# Single edits to a minibinder against a YbjN domain-containing protein

The target was a YbjN domain-containing protein from Cytophagales.

Target sequence: MNRKKLENIESLLQELSVELHGQYTEYSDDTVILTVPVDKDETEFQSVKGYVVDKEPGKQVVILTGTVCTLHDHPSVDYLDLLKRNYQMVYCKLTITDEDYLEVEAATYYNYATADEVEAMIKEVATRTYELKKEFK

Starting binder sequence: NPSSSKKALIEDVVFSYLAKLDAKNGKLSPKEFSKLALKVIPEIMEKYGDKDLTEEEVEEAIDEILKEQ

Folding the sequences together gives this model.
Amino acid sequence: MNRKKLENIESLLQELSVELHGQYTEYSDDTVILTVPVDKDETEFQSVKGYVVDKEPGKQVVILTGTVCTLHDHPSVDYLDLLKRNYQMVYCKLTITDEDYLEVEAATYYNYATADEVEAMIKEVATRTYELKKEFK
Amino acid sequence: NPSSSKKALIEDVVFSYLAKLDAKNGKLSPKEFSKLALKVIPEIMEKYGDKDLTEEEVEEAIDEILKEQ
Repeated sequence: MNRKKLENIESLLQELSVELHGQYTEYSDDTVILTVPVDKDETEFQSVKGYVVDKEPGKQVVILTGTVCTLHDHPSVDYLDLLKRNYQMVYCKLTITDEDYLEVEAATYYNYATADEVEAMIKEVATRTYELKKEFK
Repeated sequence: NPSSSKKALIEDVVFSYLAKLDAKNGKLSPKEFSKLALKVIPEIMEKYGDKDLTEEEVEEAIDEILKEQ
């Protein structure tokens, strides 16, 4: 794990969690958890997992994910509809893991992204994940 | 031993619900909060769980997450 690179992004993510009225948790050596409110009254929260992938020296990719559900519980899901929903997203994409779990993911090169862009990514991942969890409940 | 995706789902459920619980009960000591979190596992399972999650798995995740905080 590149703990030094994660430490650089941790400062930004911790700052953004405060601005979003959320919580920041160092969950493991390579992963942080941002848990942010998703409603106006700040009574509902959604966790967003953050980690970094090193592509090249000085070119880190920040990945933010939300986990929705296992698709094994939803055998009638319309995969074409899920794919079409990606057209509506700004930073996010709906992904399906090798284990058939539905996730919401956003990624950007940390060196090129602004704080405002990363904040928008967190909000979109959280909001989309939360709404999808309600839909597939 | 849960899969990577299943572990991510368990973590999501626990972190999301614990934040809600903390916001609602923000004056509790860490020890009091831990006791409350363990008592509401059935509610967590009903509201956020799916068929692949067990109460035991959620309990273990709560213990691990609160120990690290």

All structures and effects on binding described here were predicted computationally, and none was measured in a laboratory.

## F15R

Replacing Phe15 in the binder's first helix with arginine made the modelled interaction much weaker than that of the starting design, the initial baseline. The phenyl ring had rested against target Thr25, Tyr27 and Ile33, whereas the mutant could not be placed reliably. A flexible, charged side chain was probably a poor substitute on this largely nonpolar patch of strand surface.

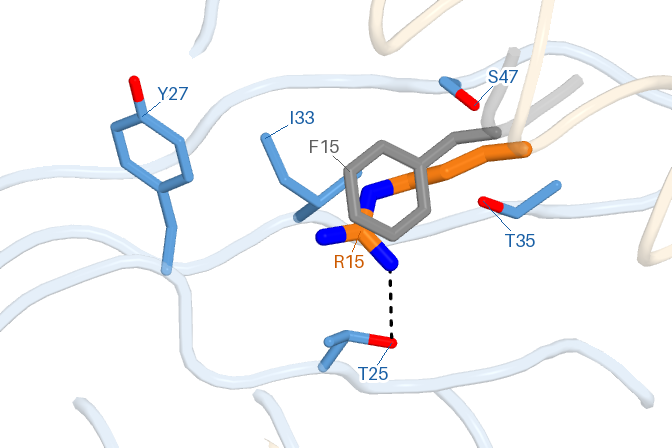
F15R near target Thr25, Tyr27 and Ile33, with the old side chain in gray, the new one in orange and target residues in blue. Each close-up shows one of several predicted models, with close polar atoms joined by dashes; a bond that most other predictions lack is treated as absent in the text.

## A23L

With A23L, toward the end of the first helix, the modelled interaction became much stronger, and this mutant became the baseline. Alanine had touched target Phe45; leucine kept that contact and also reached target Thr43, suggesting that its longer side chain covered more surface. The binder shifted too. Its Pro2 met target Tyr51 and its Ser4 engaged target Thr67, while hydrogen bonds from its N-terminal loop to target Thr97 and Glu99 disappeared. The benefit may therefore not have been purely local.

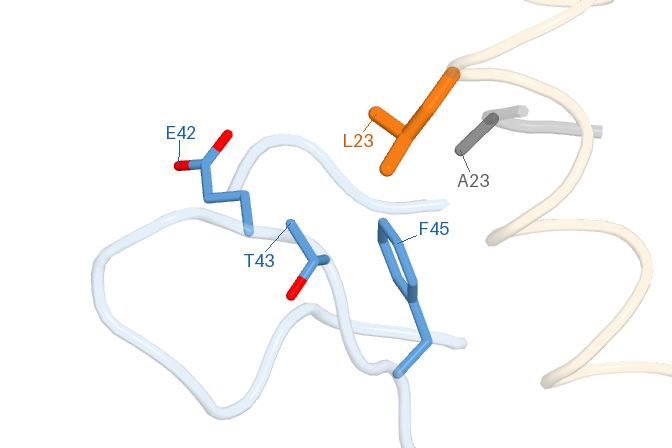
A23L with target Glu42, Thr43 and Phe45.

## L38F

The L38F edit in the second helix strengthened the modelled interaction and was carried forward, making A23L+L38F the baseline. Both side chains lay against target Thr25 and Tyr27, but the broad aromatic ring may have fitted better beside the tyrosine. Binder Ser16 gained a hydrogen bond to the backbone of target Ser47, and binder Ala19 gained packing against target Thr35. Binder Phe15 and Leu23 lost contact with target Ser47 and Phe45, respectively.

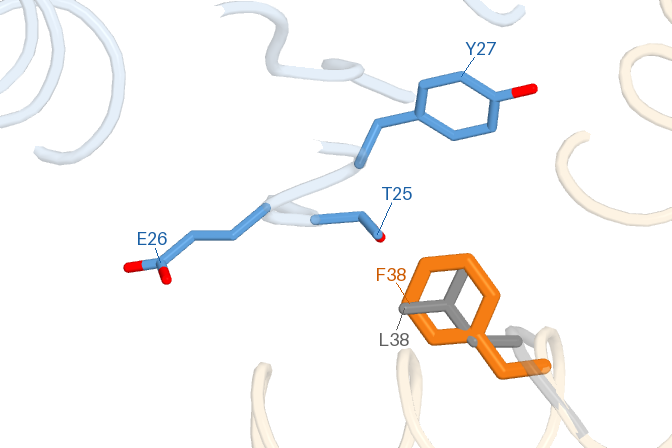
L38F with target Thr25, Glu26 and Tyr27.

## S16N

Asparagine in place of Ser16, in the first helix, gave a much weaker modelled interaction than the baseline. It preserved the hydrogen bond to the backbone of target Ser47 and added packing against target Gln46, but the binder moved, perhaps to accommodate the larger amide. Binder Ser4 and Lys6 lost their hold on the target's Tyr101/Glu103 patch, while binder Ser5 formed hydrogen bonds to target Thr97 and Glu99.

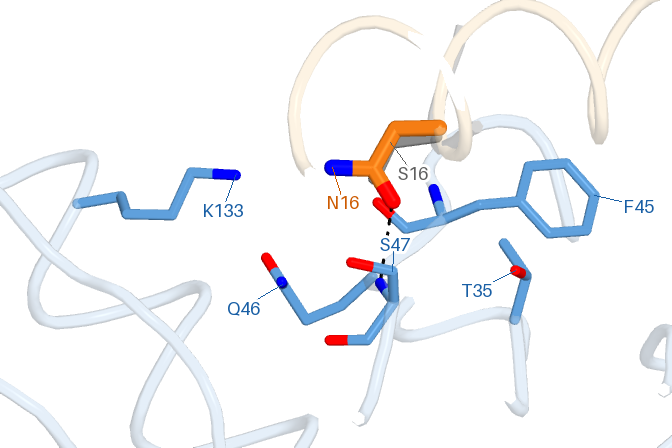
S16N with target Phe45, Gln46, Ser47 and Lys133.

## F33Y

The modelled interaction weakened sharply when Phe33 in the second helix became tyrosine. Phenylalanine had leaned on target Gln23, whereas tyrosine found no lasting partner. The binder shifted, again trading contacts at target Tyr101 and Glu103 for hydrogen bonds to target Thr97 and Glu99. Since the edit added only a hydroxyl group, the position appeared to prefer a wholly nonpolar ring.

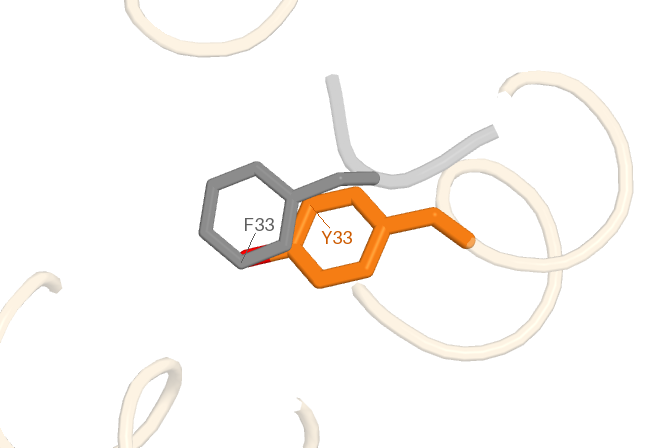
F33Y with the old binder overlaid on the new pose and no target residue close enough to draw.

## V58I

V58I, in the third helix, left the modelled interaction essentially unchanged, and the baseline was retained. Neither valine nor isoleucine made a persistent contact with the target. The extra carbon was presumably tolerated because it preserved a branched, nonpolar side chain at a position outside the interface.

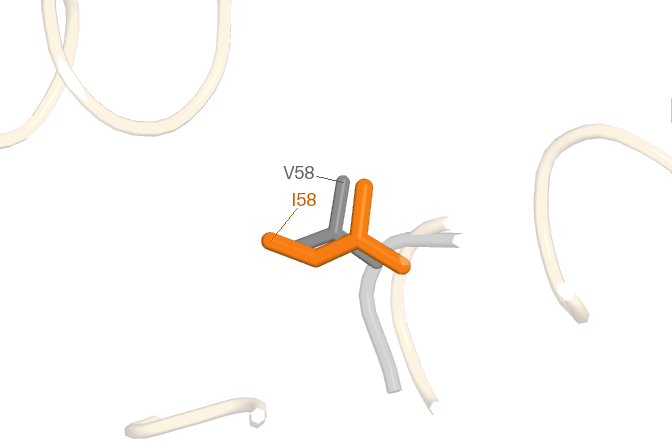
V58I, with no target residue close enough to draw.

## A8Q

Exchanging Ala8 in the first helix for glutamine greatly weakened the modelled interaction. Alanine had only grazed target Lys49, yet the mutant had no dependable bound arrangement. A residue with little contact can still matter by being small, and the long, polar glutamine may have lacked room between the helix and the target's strands.

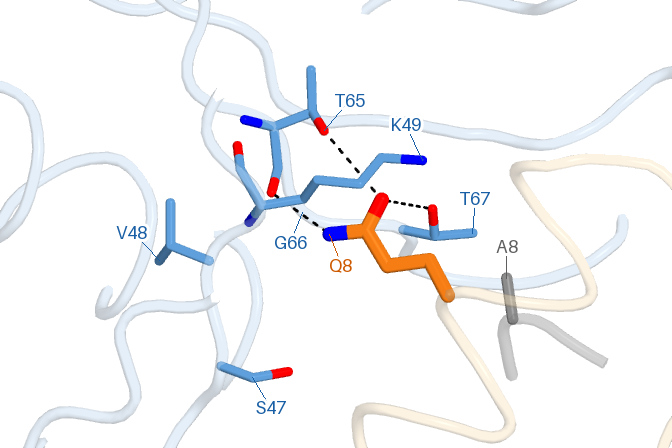
A8Q with target Ser47, Lys49, Thr65 and Thr67.

## P30V

The P30V mutant, altered near the start of the second helix, showed a much weaker modelled interaction. Proline had made glancing contact with target Gln23 and Tyr24, and valine kept no steady contact. The binder moved, and its N-terminal segment exchanged contacts at target Tyr101 and Glu103 for others at Thr97 and Glu99. Proline restricts the backbone, so it may have helped set the position of this helix.

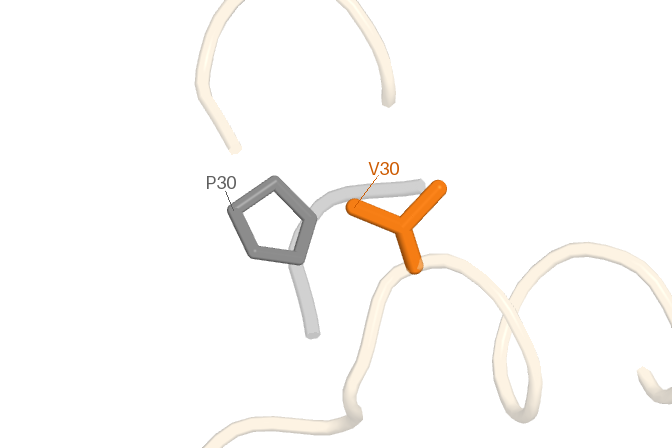
P30V with the old binder overlaid on the new pose and no target residue within drawing range.

## S34Y

Introducing tyrosine at Ser34 of the second helix made the modelled interaction weaker. Serine had hydrogen-bonded to the backbone of target Tyr24 and to target Thr25, against which it also packed. Tyrosine merely brushed target Thr25 and Glu26, probably because its hydroxyl sat too far out to replace that of serine. Binder Phe38 also lost contact with target Thr25, although binder Phe15 gained packing against target Tyr27.

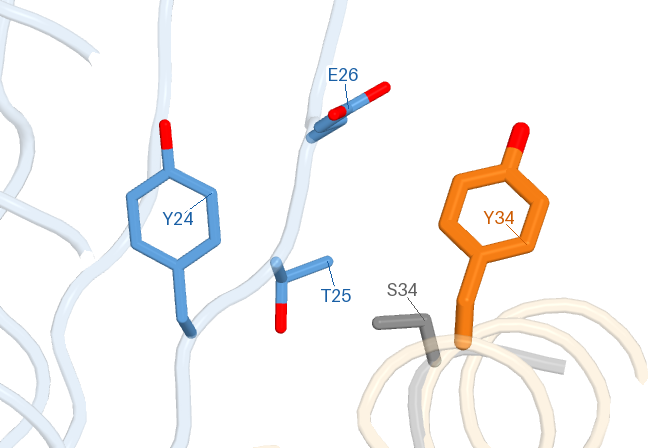
S34Y with target Tyr24, Thr25 and Glu26.

## A19Y

A much weaker modelled interaction followed the A19Y edit in the first helix. Tyrosine retained alanine's packing against target Thr35 and Phe45 and extended to target Gln23. New contacts appeared elsewhere, including a salt bridge from binder Glu11 to target Lys49. However, binder Asp22 and Leu28 lost their hydrogen bonds to target Gln23, and binder Lys27 lost its bond to the backbone of target Gly22. The bulky ring apparently disrupted a polar network worth more than the added contacts.

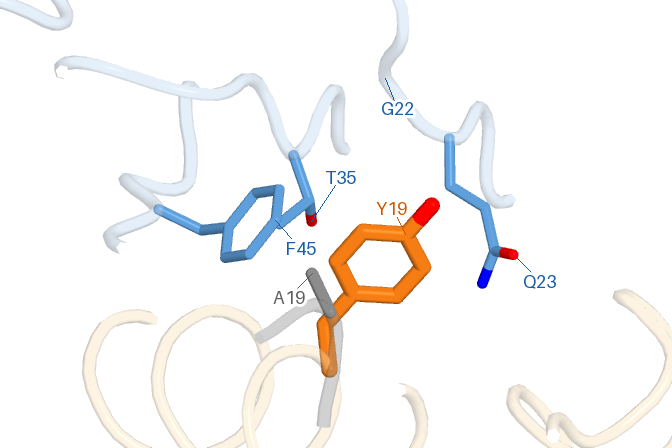
A19Y with target Gly22, Gln23, Thr35 and Phe45.

## D12W

When tryptophan replaced Asp12 in the first helix, the modelled interaction became far weaker. Aspartate had formed hydrogen bonds with target Gln46 and Ser47 and a salt bridge with target Lys133. Tryptophan instead lay against target Ile33, Ser47 and Lys49 and hydrogen-bonded to target Thr67, while binder Ser34 lost its bond to target Thr25. New contacts, here and elsewhere, seemingly could not compensate for removing a carboxylate well matched to its polar and positively charged neighbours.

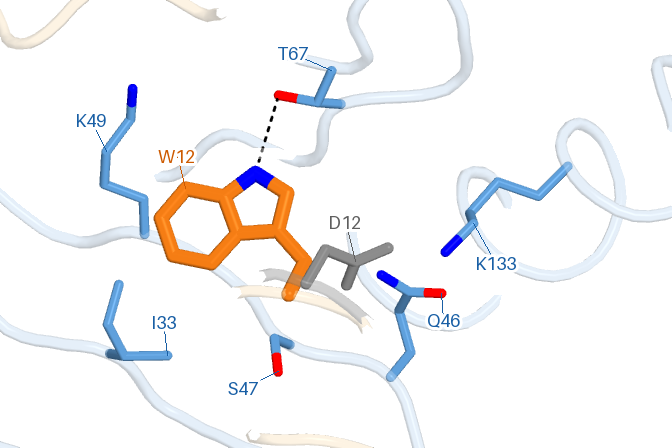
D12W with target Ile33, Gln46, Ser47, Lys49, Thr67 and Lys133.

## S3A

S3A, in the binder's N-terminal loop, weakened the modelled interaction substantially. Serine had made only marginal contact with target Lys49, but the alanine mutant could not be positioned with confidence. The contacts did not explain so large an effect from losing a hydroxyl group.

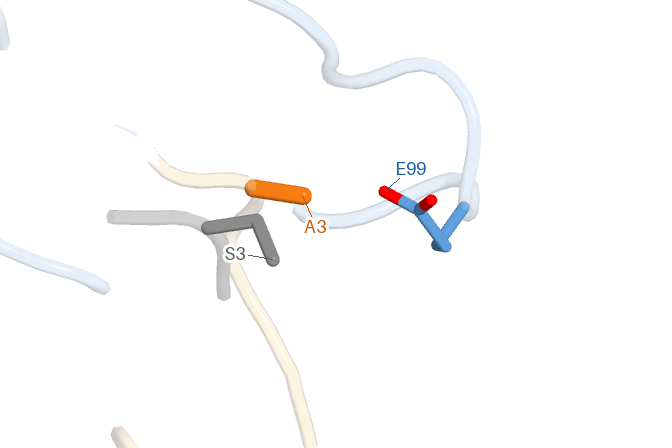
S3A with target Glu99.

## F33H

Histidine at position 33 of the second helix yielded a weaker modelled interaction than the baseline's phenylalanine. Packing against target Gln23 survived, but the binder's N-terminal segment gave up contacts at target Tyr101 and Glu103 and formed hydrogen bonds to target Glu99. The setback was smaller than with tyrosine, which had lost the Gln23 contact. Together, these mutants suggested that a more polar ring was unfavorable here.

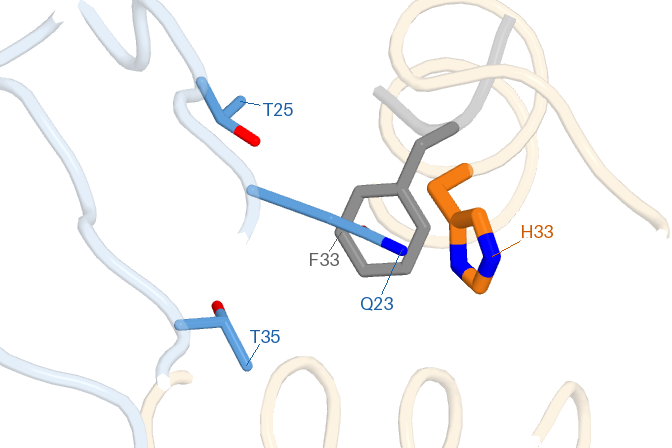
F33H with target Gln23, Thr25 and Thr35.

## A19L

Changing Ala19 in the first helix to leucine left the modelled interaction much weaker. Alanine's methyl group had nestled against target Thr35 and Phe45, and no reliable placement emerged for the mutant. Because leucine is also nonpolar, the result pointed to size as the likely difficulty, consistent with the tyrosine mutant.

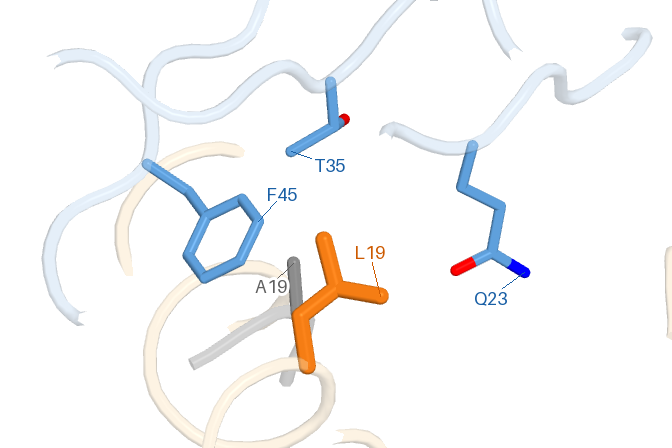
A19L with target Gln23, Thr35 and Phe45.

## P2R

The modelled interaction was far weaker after the P2R edit in the N-terminal loop. Proline had rested on target Tyr51, whereas arginine formed a salt bridge with target Glu105. In the shifted complex, binder Ser4 and Lys6 lost contacts at target Tyr101 and Glu103, and binder Ser5 bonded to target Thr97 and Glu99. A rigid proline against an aromatic ring may have anchored the loop better than a flexible charge pair did.

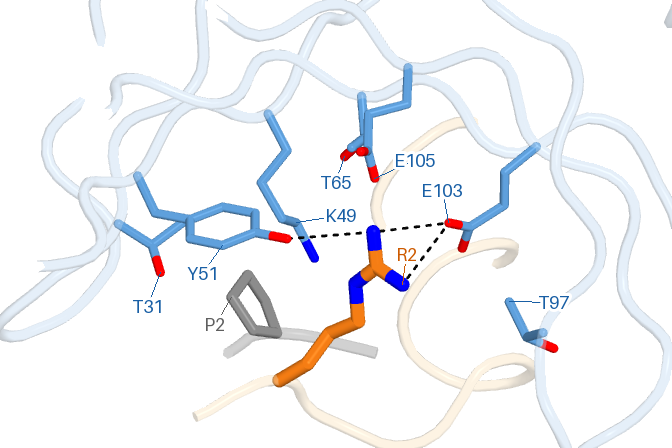
P2R with target Tyr51, Thr97, Glu103 and Glu105.

## S5I

Substituting isoleucine for Ser5 in the N-terminal loop severely weakened the modelled interaction. In the baseline, serine had only skimmed target Tyr101, and the mutant's position on the target was uncertain. That faint contact offered little explanation, although a bulky, branched side chain might have disturbed the loop where it entered the first helix.

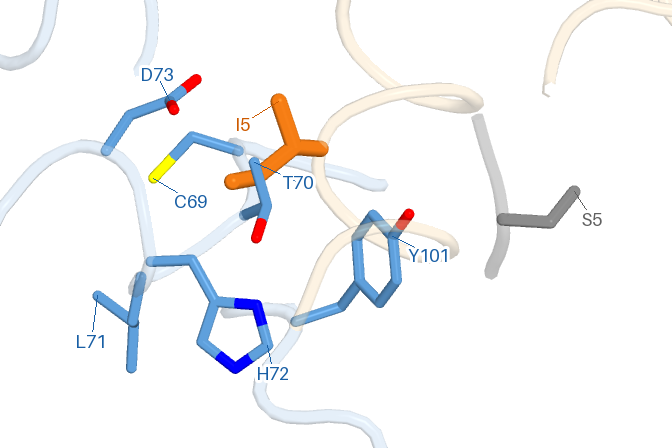
S5I overlaid on the earlier design's pose, with target Cys69, Thr70, Asp73 and Tyr101.

## A19V

With valine replacing Ala19 in the first helix, the modelled interaction got much weaker. The packing of alanine against target Thr35 and Phe45 gave way to a complex that could not be predicted reliably. Valine is less favorable in helices than alanine, but the simplest reading of the tyrosine, leucine and valine mutants together was that this site had room for little more than a methyl group.

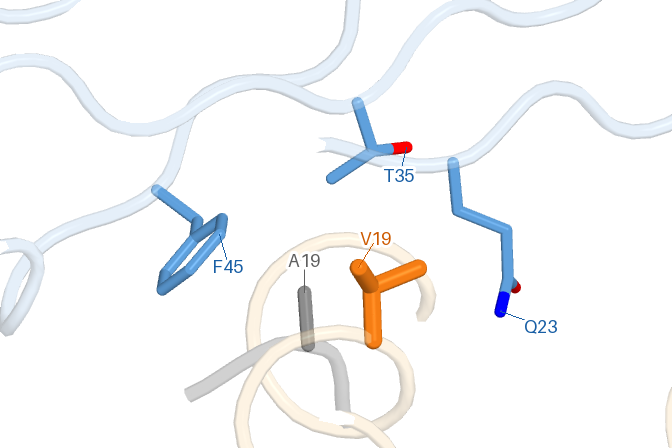
A19V with target Gln23, Thr35 and Phe45.

## P30N

P30N, near the start of the second helix, produced a large weakening of the modelled interaction. Proline's light contact with target Gln23 and Tyr24 vanished, and asparagine made no stable replacement. The binder shifted, with its N-terminal contacts rearranging as in P30V. Similar results from a polar and a nonpolar substitute suggested that proline's backbone constraint was the important property.

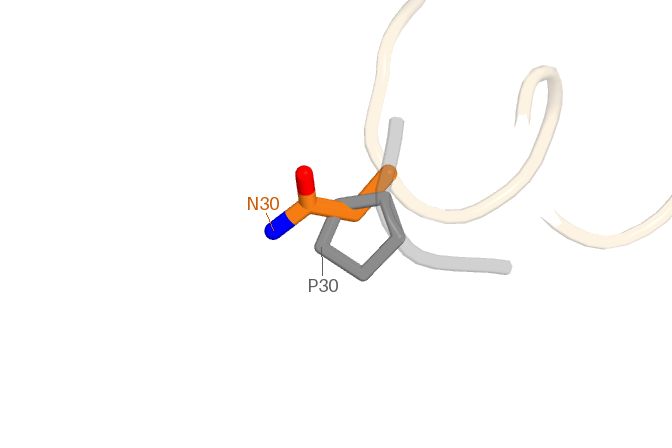
P30N with the old binder overlaid on the new pose and no target residue near enough to show.

## L9M

Methionine in place of Leu9, early in the first helix, made the modelled interaction much weaker. Both residues packed against target Thr67 and Tyr101, so the local contacts alone did not account for the difference. The binder nevertheless moved, and its Ser4 and Lys6 lost contacts at target Tyr101 and Glu103 as its Ser5 engaged target Thr97 and Glu99. Branched leucine may have seated the helix more precisely than flexible methionine.

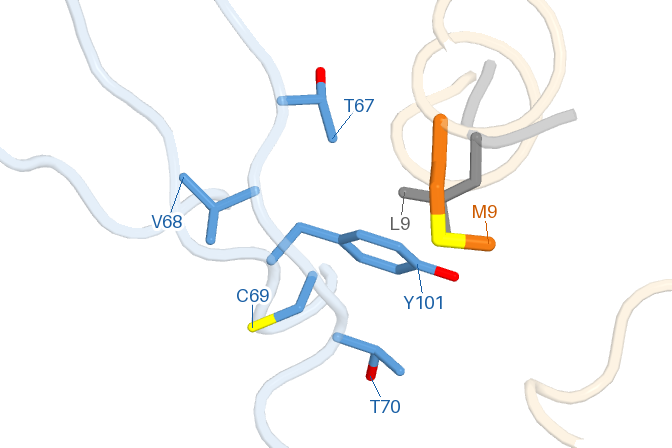
L9M with target Thr67, Val68 and Tyr101.

## Final design: A23L+L38F

The best design overall was A23L+L38F. Its interface was predicted with confidence, and its modelled interaction was much stronger than that of the starting design.

Final binder sequence: NPSSSKKALIEDVVFSYLAKLDLKNGKLSPKEFSKLAFKVIPEIMEKYGDKDLTEEEVEEAIDEILKEQ

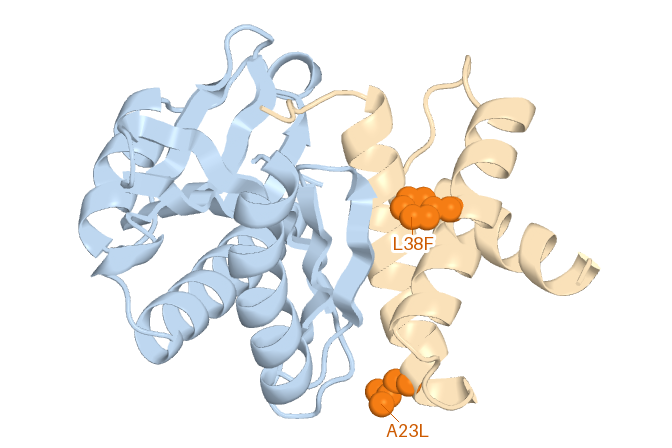
The whole final complex, with the target in pale blue, the binder in pale orange and the A23L+L38F side chains as orange spheres.

## What the predictions favored

The predictions favored a binder whose first helix laid nonpolar side chains across the target's strands: Leu9 against target Thr67 and Tyr101, Phe15 against target Thr25 and Ile33, and a small Ala19 against target Thr35 and Phe45. Short polar residues lay between them, with binder Asp12 engaging target Gln46, Ser47 and Lys133, and binder Ser16 bonding to the Ser47 backbone. In the second helix, the preference was for a nonpolar ring at position 33, beside target Gln23, and a small hydrogen-bonding serine at position 34, beside target Tyr24 and Thr25.

Added bulk was favored at binder positions 23 and 38. Phenylalanine at 38 suited target Thr25 and Tyr27. Leucine at 23 initially reached target Thr43 and Phe45 but was not among the final design's steady contacts, so its benefit may have been partly indirect.

The predictions argued against enlarging binder Ala8, Ser16, Ala19 or Ser34, putting a charge at Phe15, adding polarity at Phe33, or giving up Asp12 or Leu9. They also favored keeping binder Pro2, Ser3, Ser5 and Pro30, even where contacts were faint. New contacts alone were a poor guide to improvement. The favored arrangement preserved the hydrogen bonds around target Gly22 and Gln23 and kept the binder's N-terminal segment on target Tyr51, Tyr101 and Glu103, whereas a move toward target Thr97 and Glu99 repeatedly accompanied weaker predicted binding.